Minibinder variants against a putative gamma-glutamylcyclotransferase from Saccharophagus degradans

The target is a putative gamma-glutamylcyclotransferase from the bacterium Saccharophagus degradans; the sequence used may be one domain of the protein. Enzymes of this family release 5-oxoproline from gamma-glutamyl compounds.

Target sequence: MSKHIFTYGSLMFAPVWRGIVDGKYRHLSAAATGIKRVKIVGQSASESYPVAFRHPSAPWLTGQLYLNVEPSDLQKLDAFEGSYYQRETIQVIADGTPYQADIYLLKRQYLHLATELPWSPQDFERDHLEAFIREYSPA

The binder is an 83-residue helical minibinder.

Starting design: MVLTPGEKAEEVRRARENFDALVQTFLDGRAYIRESENNPEDVSRKNLRQLEGVTRATEEAARALERATGGEDDPLAEFRALQ

The two are predicted to dock like this:
């Protein structure tokens, strides 16, 4: 069954997304409420990726909504994210329209992996994106 | 400010809980990778980097716990023995 996917980290960037999925999907800028995005513990200076978790007081989180992602590509995204995350369904708003979309959230038992440090998509794009694409391209 | 005895005990408790949680997180991540070892293309480079990050965080937590207990335990040696 296909799913809409809301991305808030490295997958927001088309070159990263294309390196993981095979299909072509429409995408829109979107926002979610009650989701907080921060840096994960243990990153080296050359690494940058976030975690997210539910937080009722979190400000609106902007990301990219990919539409109708096919099951085979969902499986690739699940493998990319790994065992510390789970997909959960949330409501997001894109261009004034609500969508039910899946988001990769840190599993509740791993919330201690979240730091207090905000993760910035602008810093990632400037400082890490090119290296990220090189490292995380499939063999 | 100098920590009271109660605040010191709380510091030790938080450090121990954090270290124990990160050790379990490491074991879980390693188990996931081992479950995929017969098909290594199912394990992304991000998964491997995540485990390396958890390892670093666990070592830092081990050092924090050792400092909090005044060196009575050697949690770093215990964690390294698990690897």
């Amino acid at each position: 069954m296909s799913k809409h996917i809301f991305t808030y980290g490295s997958l927001m960037f088309a070159p990263v997304w294309r390196g993981i999925v095979d299909g072509k999907y429409r995408h829109l800028s979107a926002a979610a409420t009650g989701i907080k995005r921060v840096k994960i513990v243990g990153q080296s200076a050359s690494e940058s990726y976030p975690v997210a978790f539910r937080h009722p007081s979190a400000p609106w989180l902007t990301g990219q909504l990919y539409l109708n992602v096919e099951p085979s590509d969902l499986q690739k995204l699940d493998a990319f994210e790994g065992s510390y995350y789970q997909r959960e369904t949330i409501q997001v708003i894109a261009d004034g329209t609500p969508y039910q979309a899946d988001i990769y959230l840190l599993k509740r038992q791993y919330l201690h992996l979240a730091t207090e440090l905000p993760w910035s998509p602008q810093d990632f794009e400037r400082d890490h994106l090119e290296a990220f694409i090189r490292e995380y391209s499939p063999a | 400010m100098v920590l009271t005895p109660g605040e010191k005990a709380e510091e030790v408790r938080r450090a121990r809980e954090n270290f124990d949680a990160l050790v379990q997180t490491f074991l879980d991540g390693r188990a996931y990778i081992r479950e995929s070892e017969n098909n290594p293309e199912d394990v992304s480079r991000k998964n491997l980097r995540q485990l390396e990050g958890v390892t670093r965080a666990t070592e830092e937590a081990a050092r924090a716990l050792e400092r909090a207990t005044g060196g009575e335990d050697d949690p770093l040696a215990e964690f390294r023995a698990l690897q």

The site on the target combines aromatic residues (Phe80, Tyr49, Tyr84, Tyr85, Tyr110 and Tyr136) with acidic ones (Glu47, Glu81 and Glu135). His112 and Leu113 lie at one side, and the loop from Ile40 to Ser44 at another. In the starting model, binder helix 1 faced His112, Tyr110 and Tyr84 through Ala21, Leu22, Thr25 and Asp28, with Tyr32 further along against Ser83. Binder helix 2 supplied Lys46, paired with Glu81, Arg49, paired with Glu135, and Arg56, paired with Glu47.

Every structure and every binding effect described here was computed, not measured. Each variant was built on the reference, meaning the best design so far, and the starting design was the first reference.

The first variant was p.Gly29Arg + p.Tyr32Ala + p.Val54Thr + p.Arg56Gln. It was predicted to bind far worse, and the reference was kept. In the reference, Tyr32 packed against Ser83, Val54 lay on Tyr84, and Arg56 bonded to the Gly42 backbone and to Glu47, while Gly29 only grazed Tyr84. The variant's model did not settle reliably at the site, so its new contacts could not be read. Loss of an aromatic ring and a positive charge together may have contributed, but the four effects could not be separated.

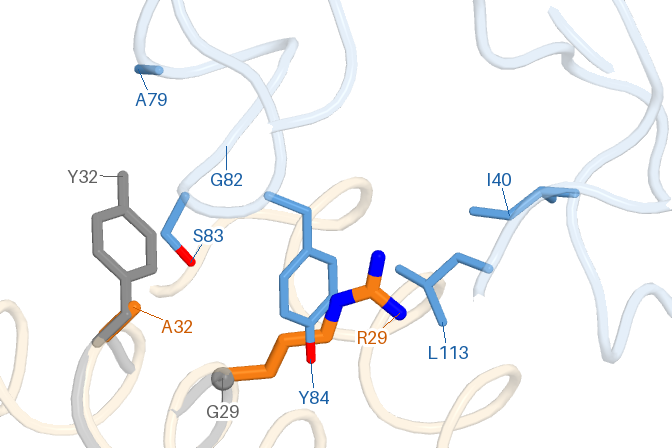
Close-up of p.Gly29Arg and p.Tyr32Ala, with the variant laid onto the earlier design's pose, near Ser83 and Tyr84; the old side chains are gray, the new ones orange and the target's residues blue. These views use one predicted model apiece and draw its polar contacts as dashes; the text goes by what most predictions agree on, which may be fewer bonds.

The next variant carried p.Arg45Pro, at the start of helix 2. Computed binding was about the same, and the reference did not change. Arg45 had rested on the target's Tyr136; Pro45 did so too, and also touched Glu135. Proline is usually tolerated in the first turn of a helix, which probably explains why the swap cost little.

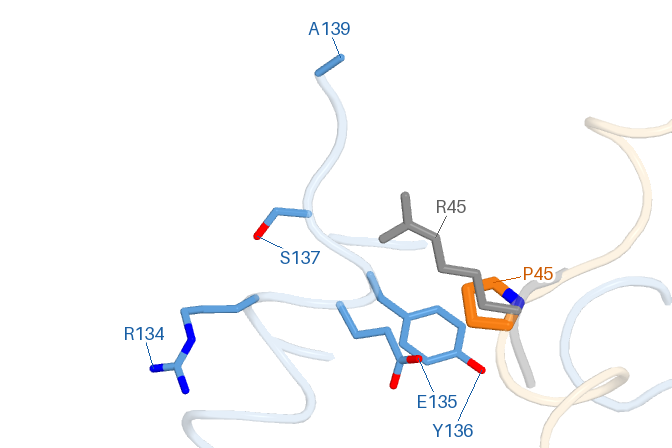
Close-up of p.Arg45Pro, with target residues Glu135 and Tyr136.

p.Phe26Tyr + p.Lys46Gln + p.Val54Met + p.Arg56Met followed. The modelled interface deteriorated badly, so the reference stayed. Lys46 had paired with Glu81 while lying against Tyr49, Phe80 and Tyr136; Gln46 kept only Phe80. Met56 lost the bonds of Arg56 to Gly42 and Glu47. Met54 still covered Tyr84 and reached Leu113, and residue 26 merely grazed Tyr84 either way. The missing positive charge opposite Glu81 is a plausible contributor, though it was not tested alone.

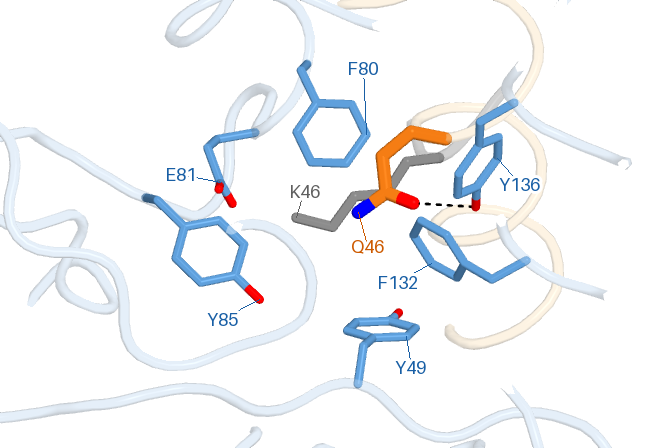
Close-up of p.Lys46Gln, with target residues Phe80, Glu81 and Tyr136.

A single substitution in helix 1 came next, p.Thr25Ser. The variant was predicted to bind better and became the reference. Ser25 kept the hydrogen bond from its own backbone to Tyr84, the bond to His112 and the packing on Tyr110, but gave up threonine's contacts with Tyr84 and Leu113. Elsewhere, Tyr32 now reached Gly82, and the Lys46 side chain bonded to the Phe80 backbone. Serine's smaller size, with the hydroxyl retained, may have allowed a better fit.

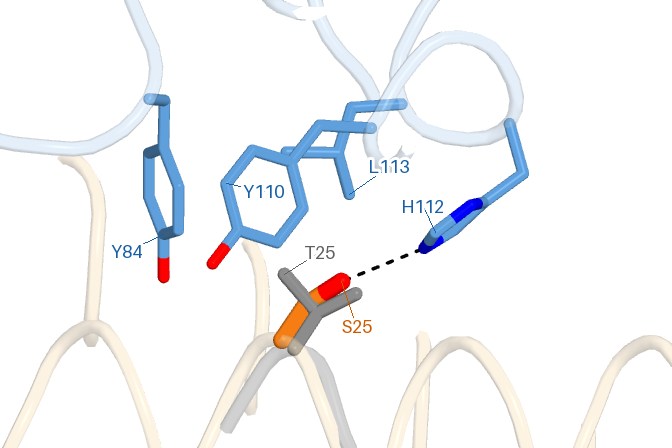
Close-up of p.Thr25Ser, with target residues Tyr84, Tyr110, His112 and Leu113.

The variant p.Arg45Asp + p.Lys46Met altered neighbouring residues in helix 2. It was inferior by the score, and the Ser25 design remained the reference. Arg45 had bonded to the Glu135 backbone, whereas Asp45 only touched Tyr136. Met46 packed well on Tyr49, Phe80, Phe132 and Tyr136 but could not pair with Glu81. Swapping positive charge for negative or neutral beside acidic residues probably hurt, with the two shares unresolved.

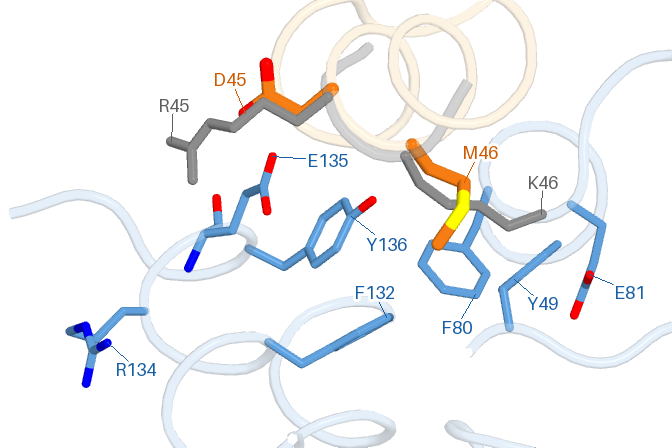
Close-up of p.Arg45Asp and p.Lys46Met, with target residues Phe80, Glu81, Glu135 and Tyr136.

p.Arg45Pro was then tried again, this time on the Ser25 reference. The predicted strength was about the same, and the reference held. The bond from the Arg45 side chain to the Glu135 backbone disappeared, yet Pro45 still lay against Glu135 and Tyr136. Lys46 also gained contact with Tyr85, and Arg49 with Glu47 and Glu135. The retained packing, with these small shifts nearby, may have balanced the lost bond.

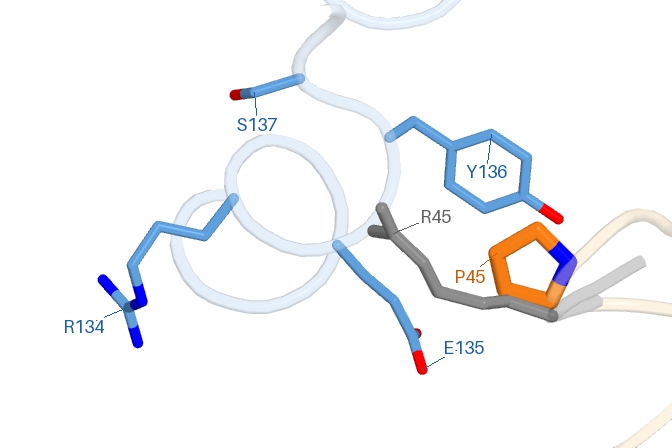
Close-up of p.Arg45Pro on the Ser25 reference, with target residues Glu135 and Tyr136.

p.Asn47Pro, also in the first turn of helix 2, was the next variant. It was modelled as neither clearly stronger nor weaker, and the reference was unchanged. The Asn47 side chain had bonded to the Ala79 backbone; Pro47 rested on Gly82 instead. Lys46 lost its side-chain bonds to the backbones of Phe80 and Glu81. New packing by proline and its neighbours may have offset those losses.

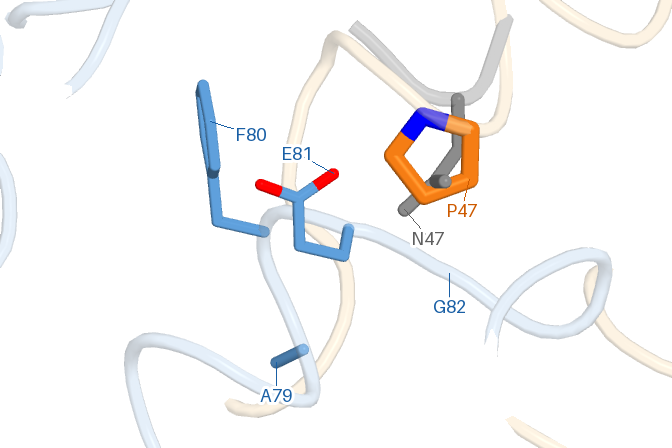
Close-up of p.Asn47Pro, with target residues Ala79, Phe80 and Gly82.

p.Tyr32Phe + p.Arg49Lys changed one residue in each main helix. Computed binding stayed level, so the reference was not replaced. Phe32 lost the tyrosine's bond to the Ala79 backbone but still covered Gly82 and Ser83. Lys49 no longer paired with Glu135, though it lay against Glu47 and Tyr49. The aromatic ring at 32 and the positive charge at 49 were both preserved, which may be why little changed.

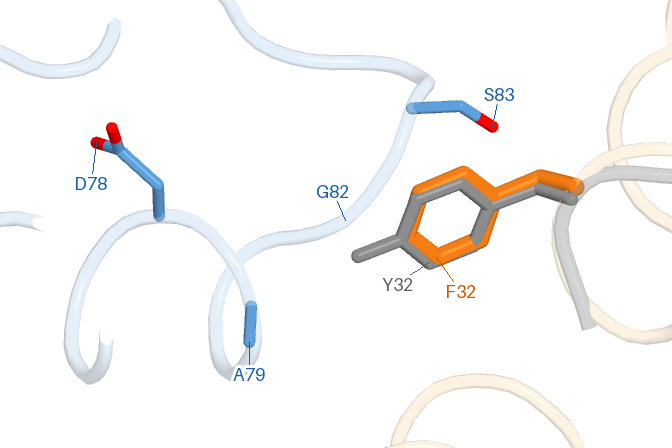
Close-up of p.Tyr32Phe, with target residues Ala79, Gly82 and Ser83.

The variant p.Arg49Leu + p.Arg56Tyr removed both arginines. The modelled interaction was about as strong as before, and the reference stood. Leu49 made only light contact around Tyr49, losing the pairing with Glu135. Tyr56 packed on Gln43 in place of Arg56's bonds to Gly42 and Glu47. The contacts do not explain why losing these charges cost so little.

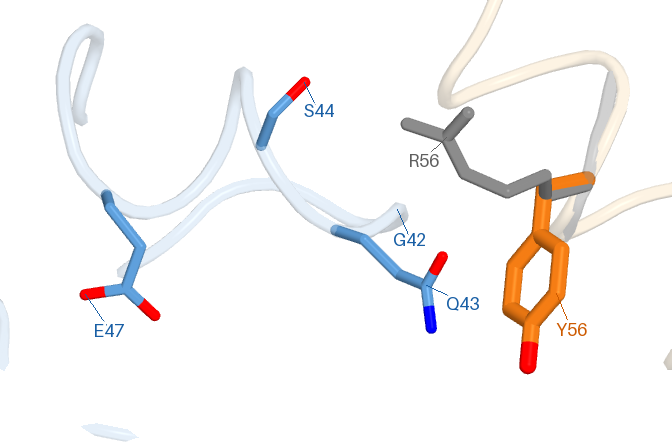
Close-up of p.Arg56Tyr, with target residues Gly42, Gln43 and Glu47.

p.Ser25Thr + p.Asp42Val + p.Arg45Lys + p.Leu48Pro came next. The variant was predicted to bind worse, leaving the reference in place. Thr25 recovered packing on Tyr84 and Leu113, Val42 touched Ala79, and Lys45 kept Tyr136 but lost the bond to the Glu135 backbone. Residue 48 faced no target residue before or after. The Ala21 backbone also lost its bond to His112. Restoring the bulkier threonine fits the direction of the result, but the other substitutions may have mattered too.

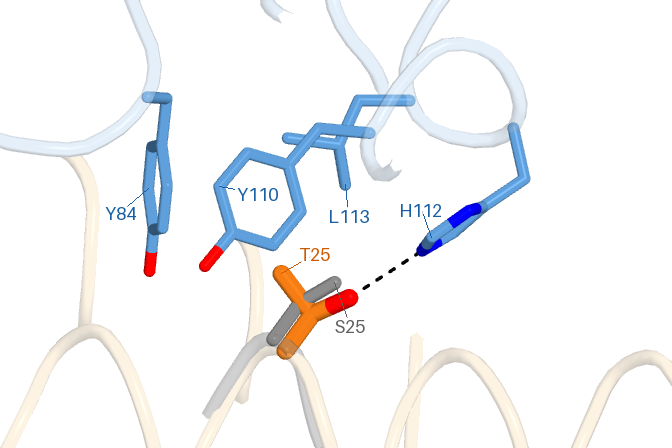
Close-up of p.Ser25Thr, with target residues Tyr84, Tyr110, His112 and Leu113.

p.Asn38Arg + p.Asp42Thr involved residues at the edge of the interface. No meaningful change was predicted, and the reference remained. Neither original residue held the target steadily. Arg38 did not either, and Thr42 only brushed Ala79. With so little contact at stake, a flat result is unsurprising.

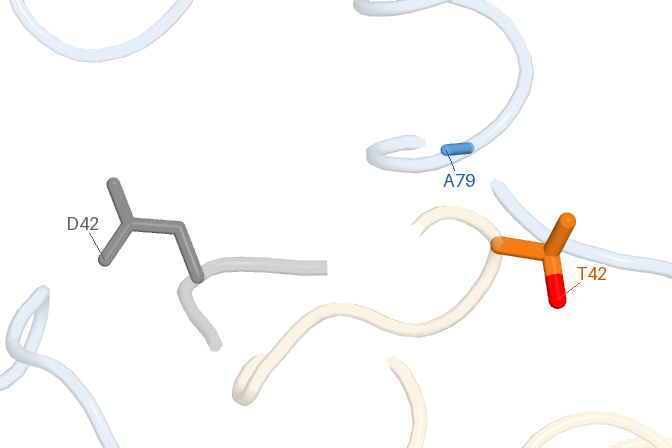
Close-up of p.Asp42Thr near target residue Ala79, with the old binder laid onto the new pose.

p.Ala21Val + p.Tyr32Phe + p.Glu52Arg + p.Gly53Asp spanned both main helices. The modelled interface was worse, and the reference was retained. Val21 still packed on His112, but the backbone bond there was gone. Phe32 lost its bond to Ala79 and kept its packing. Arg52 removed an unfavourable closeness between Glu52 and the target's Glu47, while Asp53 bonded to Tyr49 and packed on Gly42 and Gln43. Extra bulk at 21 may have disturbed the fit to His112, but this variant does not isolate it.

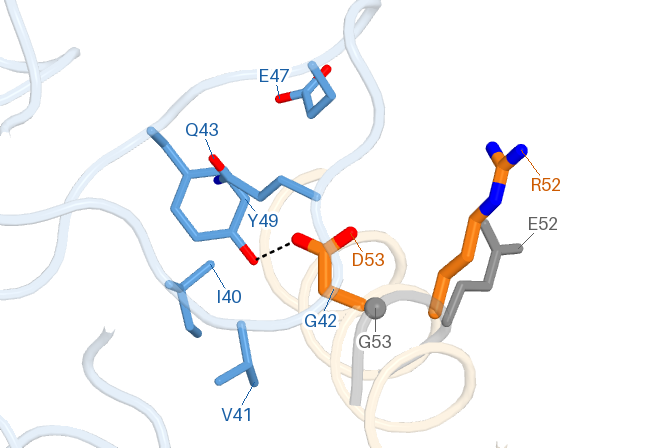
Close-up of p.Glu52Arg and p.Gly53Asp, with target residues Gly42, Gln43, Glu47 and Tyr49.

The variant p.Ala21Leu + p.Asp28Asn + p.Arg56Phe + p.Ala57Arg followed. Computed binding went down sharply, and the reference was kept. Leu21 still touched His112 without the backbone bond. Asn28 kept its bond to Tyr110 but not the packing, Phe56 merely grazed Gly42, and Arg57 continued to lie on Val41. Larger side chains at two alanine positions may have strained a close fit, though no single substitution can be blamed.

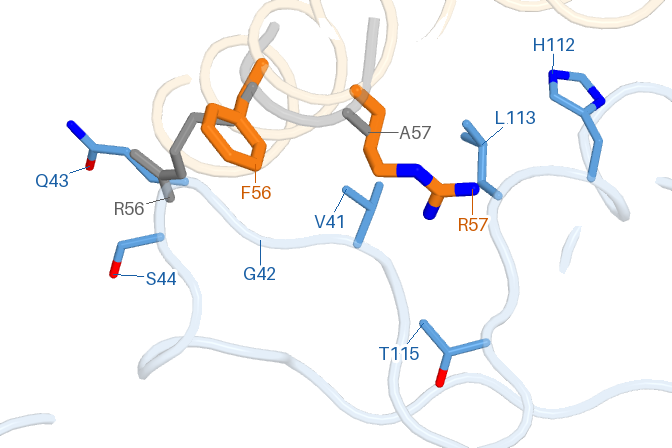
Close-up of p.Arg56Phe and p.Ala57Arg, with target residues Val41, Gly42 and Gln43.

p.Pro40Gly + p.Arg45Pro paired a loop substitution with one already seen. The modelled interaction got stronger, and this variant became the new reference. Pro45 rested on Glu135 and Tyr136, and Lys46 reached Tyr85, much as when p.Arg45Pro was made alone without a clear gain. That points to Gly40, or to the combination. Residue 40 had no steady target contact before or after, so the contacts do not explain the improvement.

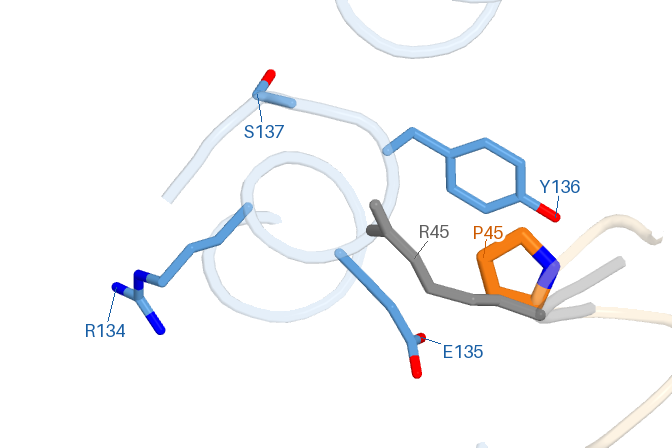
Close-up of p.Arg45Pro, as made together with p.Pro40Gly, with target residues Glu135 and Tyr136.

On that design, p.Ser36Lys + p.Asn47Pro + p.Gln50Leu + p.Leu82Val was built. It was superior by the score, and all four substitutions were carried forward in a new reference. Gln50 had packed on Ile40 and Tyr49 and bonded to Tyr85; Leu50 gave up that bond but covered Ile40, Tyr49, Tyr84 and Tyr85. Lys46 now bonded to Tyr85 instead. Pro47 moved from the Ala79 backbone to Gly82, Lys36 brushed Ala79, and Val82 touched nothing. A greasy side chain among tyrosines is a reasonable explanation, but the gain belongs to the set.

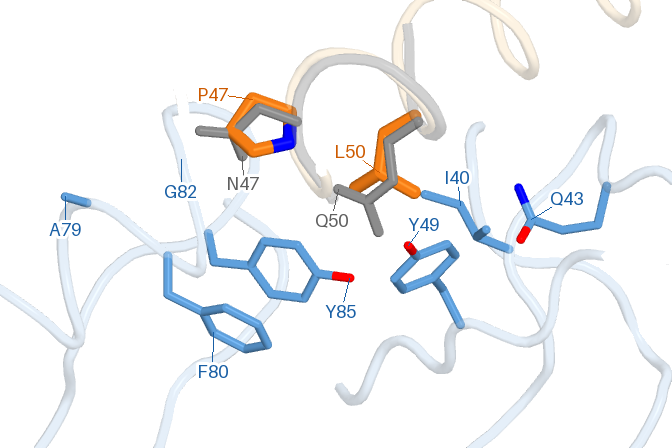
Close-up of p.Asn47Pro and p.Gln50Leu, with target residues Ile40, Tyr49, Gly82 and Tyr85.

p.Pro45Gly + p.Pro47Glu + p.Arg49Gln + p.Leu50Ser revisited the same stretch of helix 2. The variant was predicted to bind much worse, and the reference stayed. Gly45 barely reached Tyr136, and Glu47 still lay on Gly82. Gln49 bonded to Tyr49 and Glu135 but lost its charge pairing. Ser50 kept only Tyr84 of leucine's contacts. Lost nonpolar surface is a likely contributor, but four substitutions were mixed.

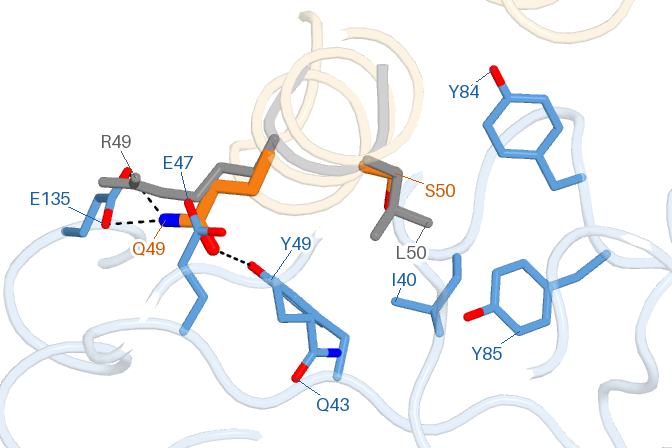
Close-up of p.Arg49Gln and p.Leu50Ser, with target residues Ile40, Glu47, Tyr49, Tyr85 and Glu135.

p.Gly53Ser was a lone substitution on the helix 2 face near the Val41 and Gly42 loop. Predicted binding was about the same, so the reference carried on. Gly53 had only grazed Val41 and Gly42; Ser53 packed on Gly42 and bonded to Glu47. The small side chain evidently fitted, but the added bond brought no clear computed benefit.

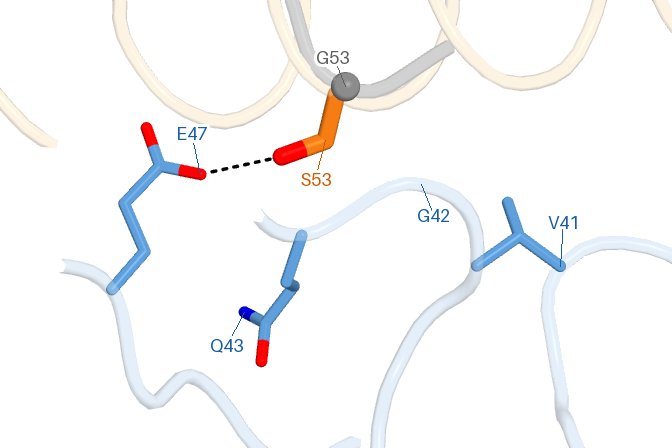
Close-up of p.Gly53Ser, with target residues Val41, Gly42 and Glu47.

p.Leu22Val + p.Ala57Leu altered a nonpolar residue in each main helix. The modelled interface deteriorated, and the reference was not replaced. Val22 only skimmed His112, where Leu22 had packed. Leu57 still lay on Val41, and Lys46 lost its packing on Tyr136. The shorter side chain at 22, the larger one at 57, or both may have spoiled the fit.

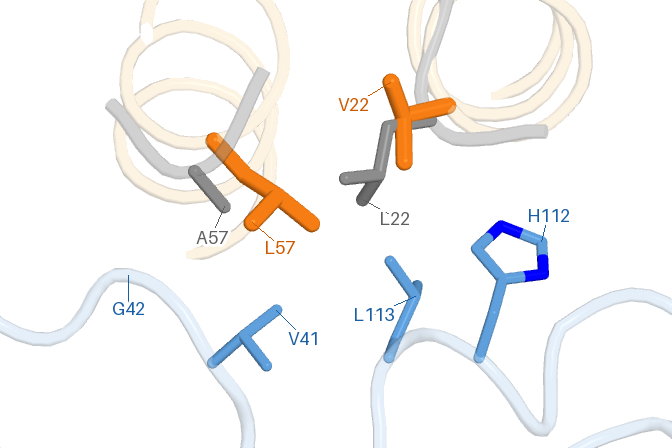
Close-up of p.Leu22Val and p.Ala57Leu, with target residues Val41 and His112.

p.Pro45Arg + p.Asp73Ser restored arginine at the start of helix 2 and altered a distant loop. Computed binding was essentially unchanged, and the reference was kept. Arg45 packed on Glu135 and Tyr136 and paired with Glu135, but Arg49 lost its pairing with Glu47. Residue 73 had no steady contact in either form. One charge pairing may simply have replaced another.

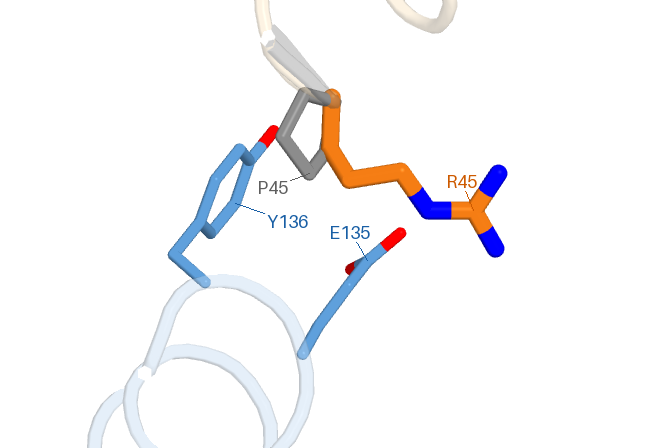
Close-up of p.Pro45Arg, with target residues Glu135 and Tyr136.

The best design overall was therefore the one carrying p.Thr25Ser, p.Ser36Lys, p.Pro40Gly, p.Arg45Pro, p.Asn47Pro, p.Gln50Leu and p.Leu82Val. It was predicted to bind far better than the starting design; whether it binds in reality is unknown.

Final design: MVLTPGEKAEEVRRARENFDALVQSFLDGRAYIREKENNGEDVSPKPLRLLEGVTRATEEAARALERATGGEDDPLAEFRAVQ

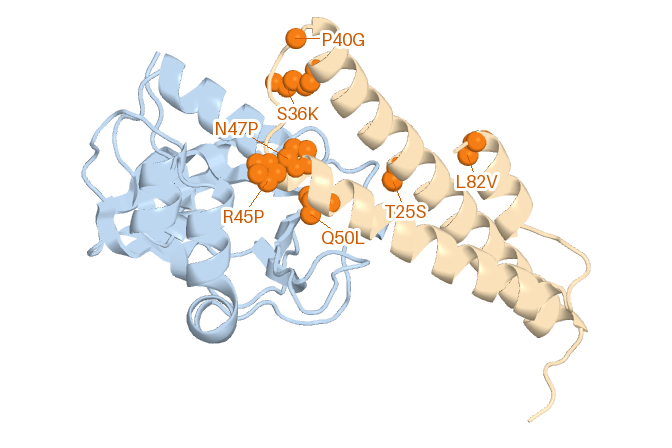
The whole final complex, with the target in pale blue, the binder in pale orange and the side chains that differ from the start as orange spheres.

For this target, the predictions favor a binder whose helix 1 sits close to His112, Tyr110 and Tyr84. The clearest lesson is at 25, where serine, small and hydroxyl-bearing, beat threonine in a direct comparison. Alanine at 21 and leucine at 22 look worth keeping, since larger residues at 21 and valine at 22 appeared only in weaker combinations. Asp28 is a sensible partner for Tyr110, and an aromatic residue suits 32, where phenylalanine was tolerated in one pair.

In helix 2, the predictions favor lysine at 46, facing Glu81 among aromatic residues; glutamine and methionine there both came in losing combinations. Leucine at 50 suits the tyrosine-rich patch, although its share of the gain was never isolated. Proline was accepted at 45 and 47, and arginine did equally well at 45, but aspartate at 45 and glutamate at 47 occurred only in weaker variants. Small residues fit best at 53 and 57, and valine is the safer choice at 54.

Arginine at 49 and 56 can pair with Glu135 and Glu47, yet the predictions tolerated losing both together, so neither charge is proven essential. What to avoid is extra bulk where the helices lie close to the target, added negative charge near its glutamates, and polar replacements for the nonpolar contact at 50.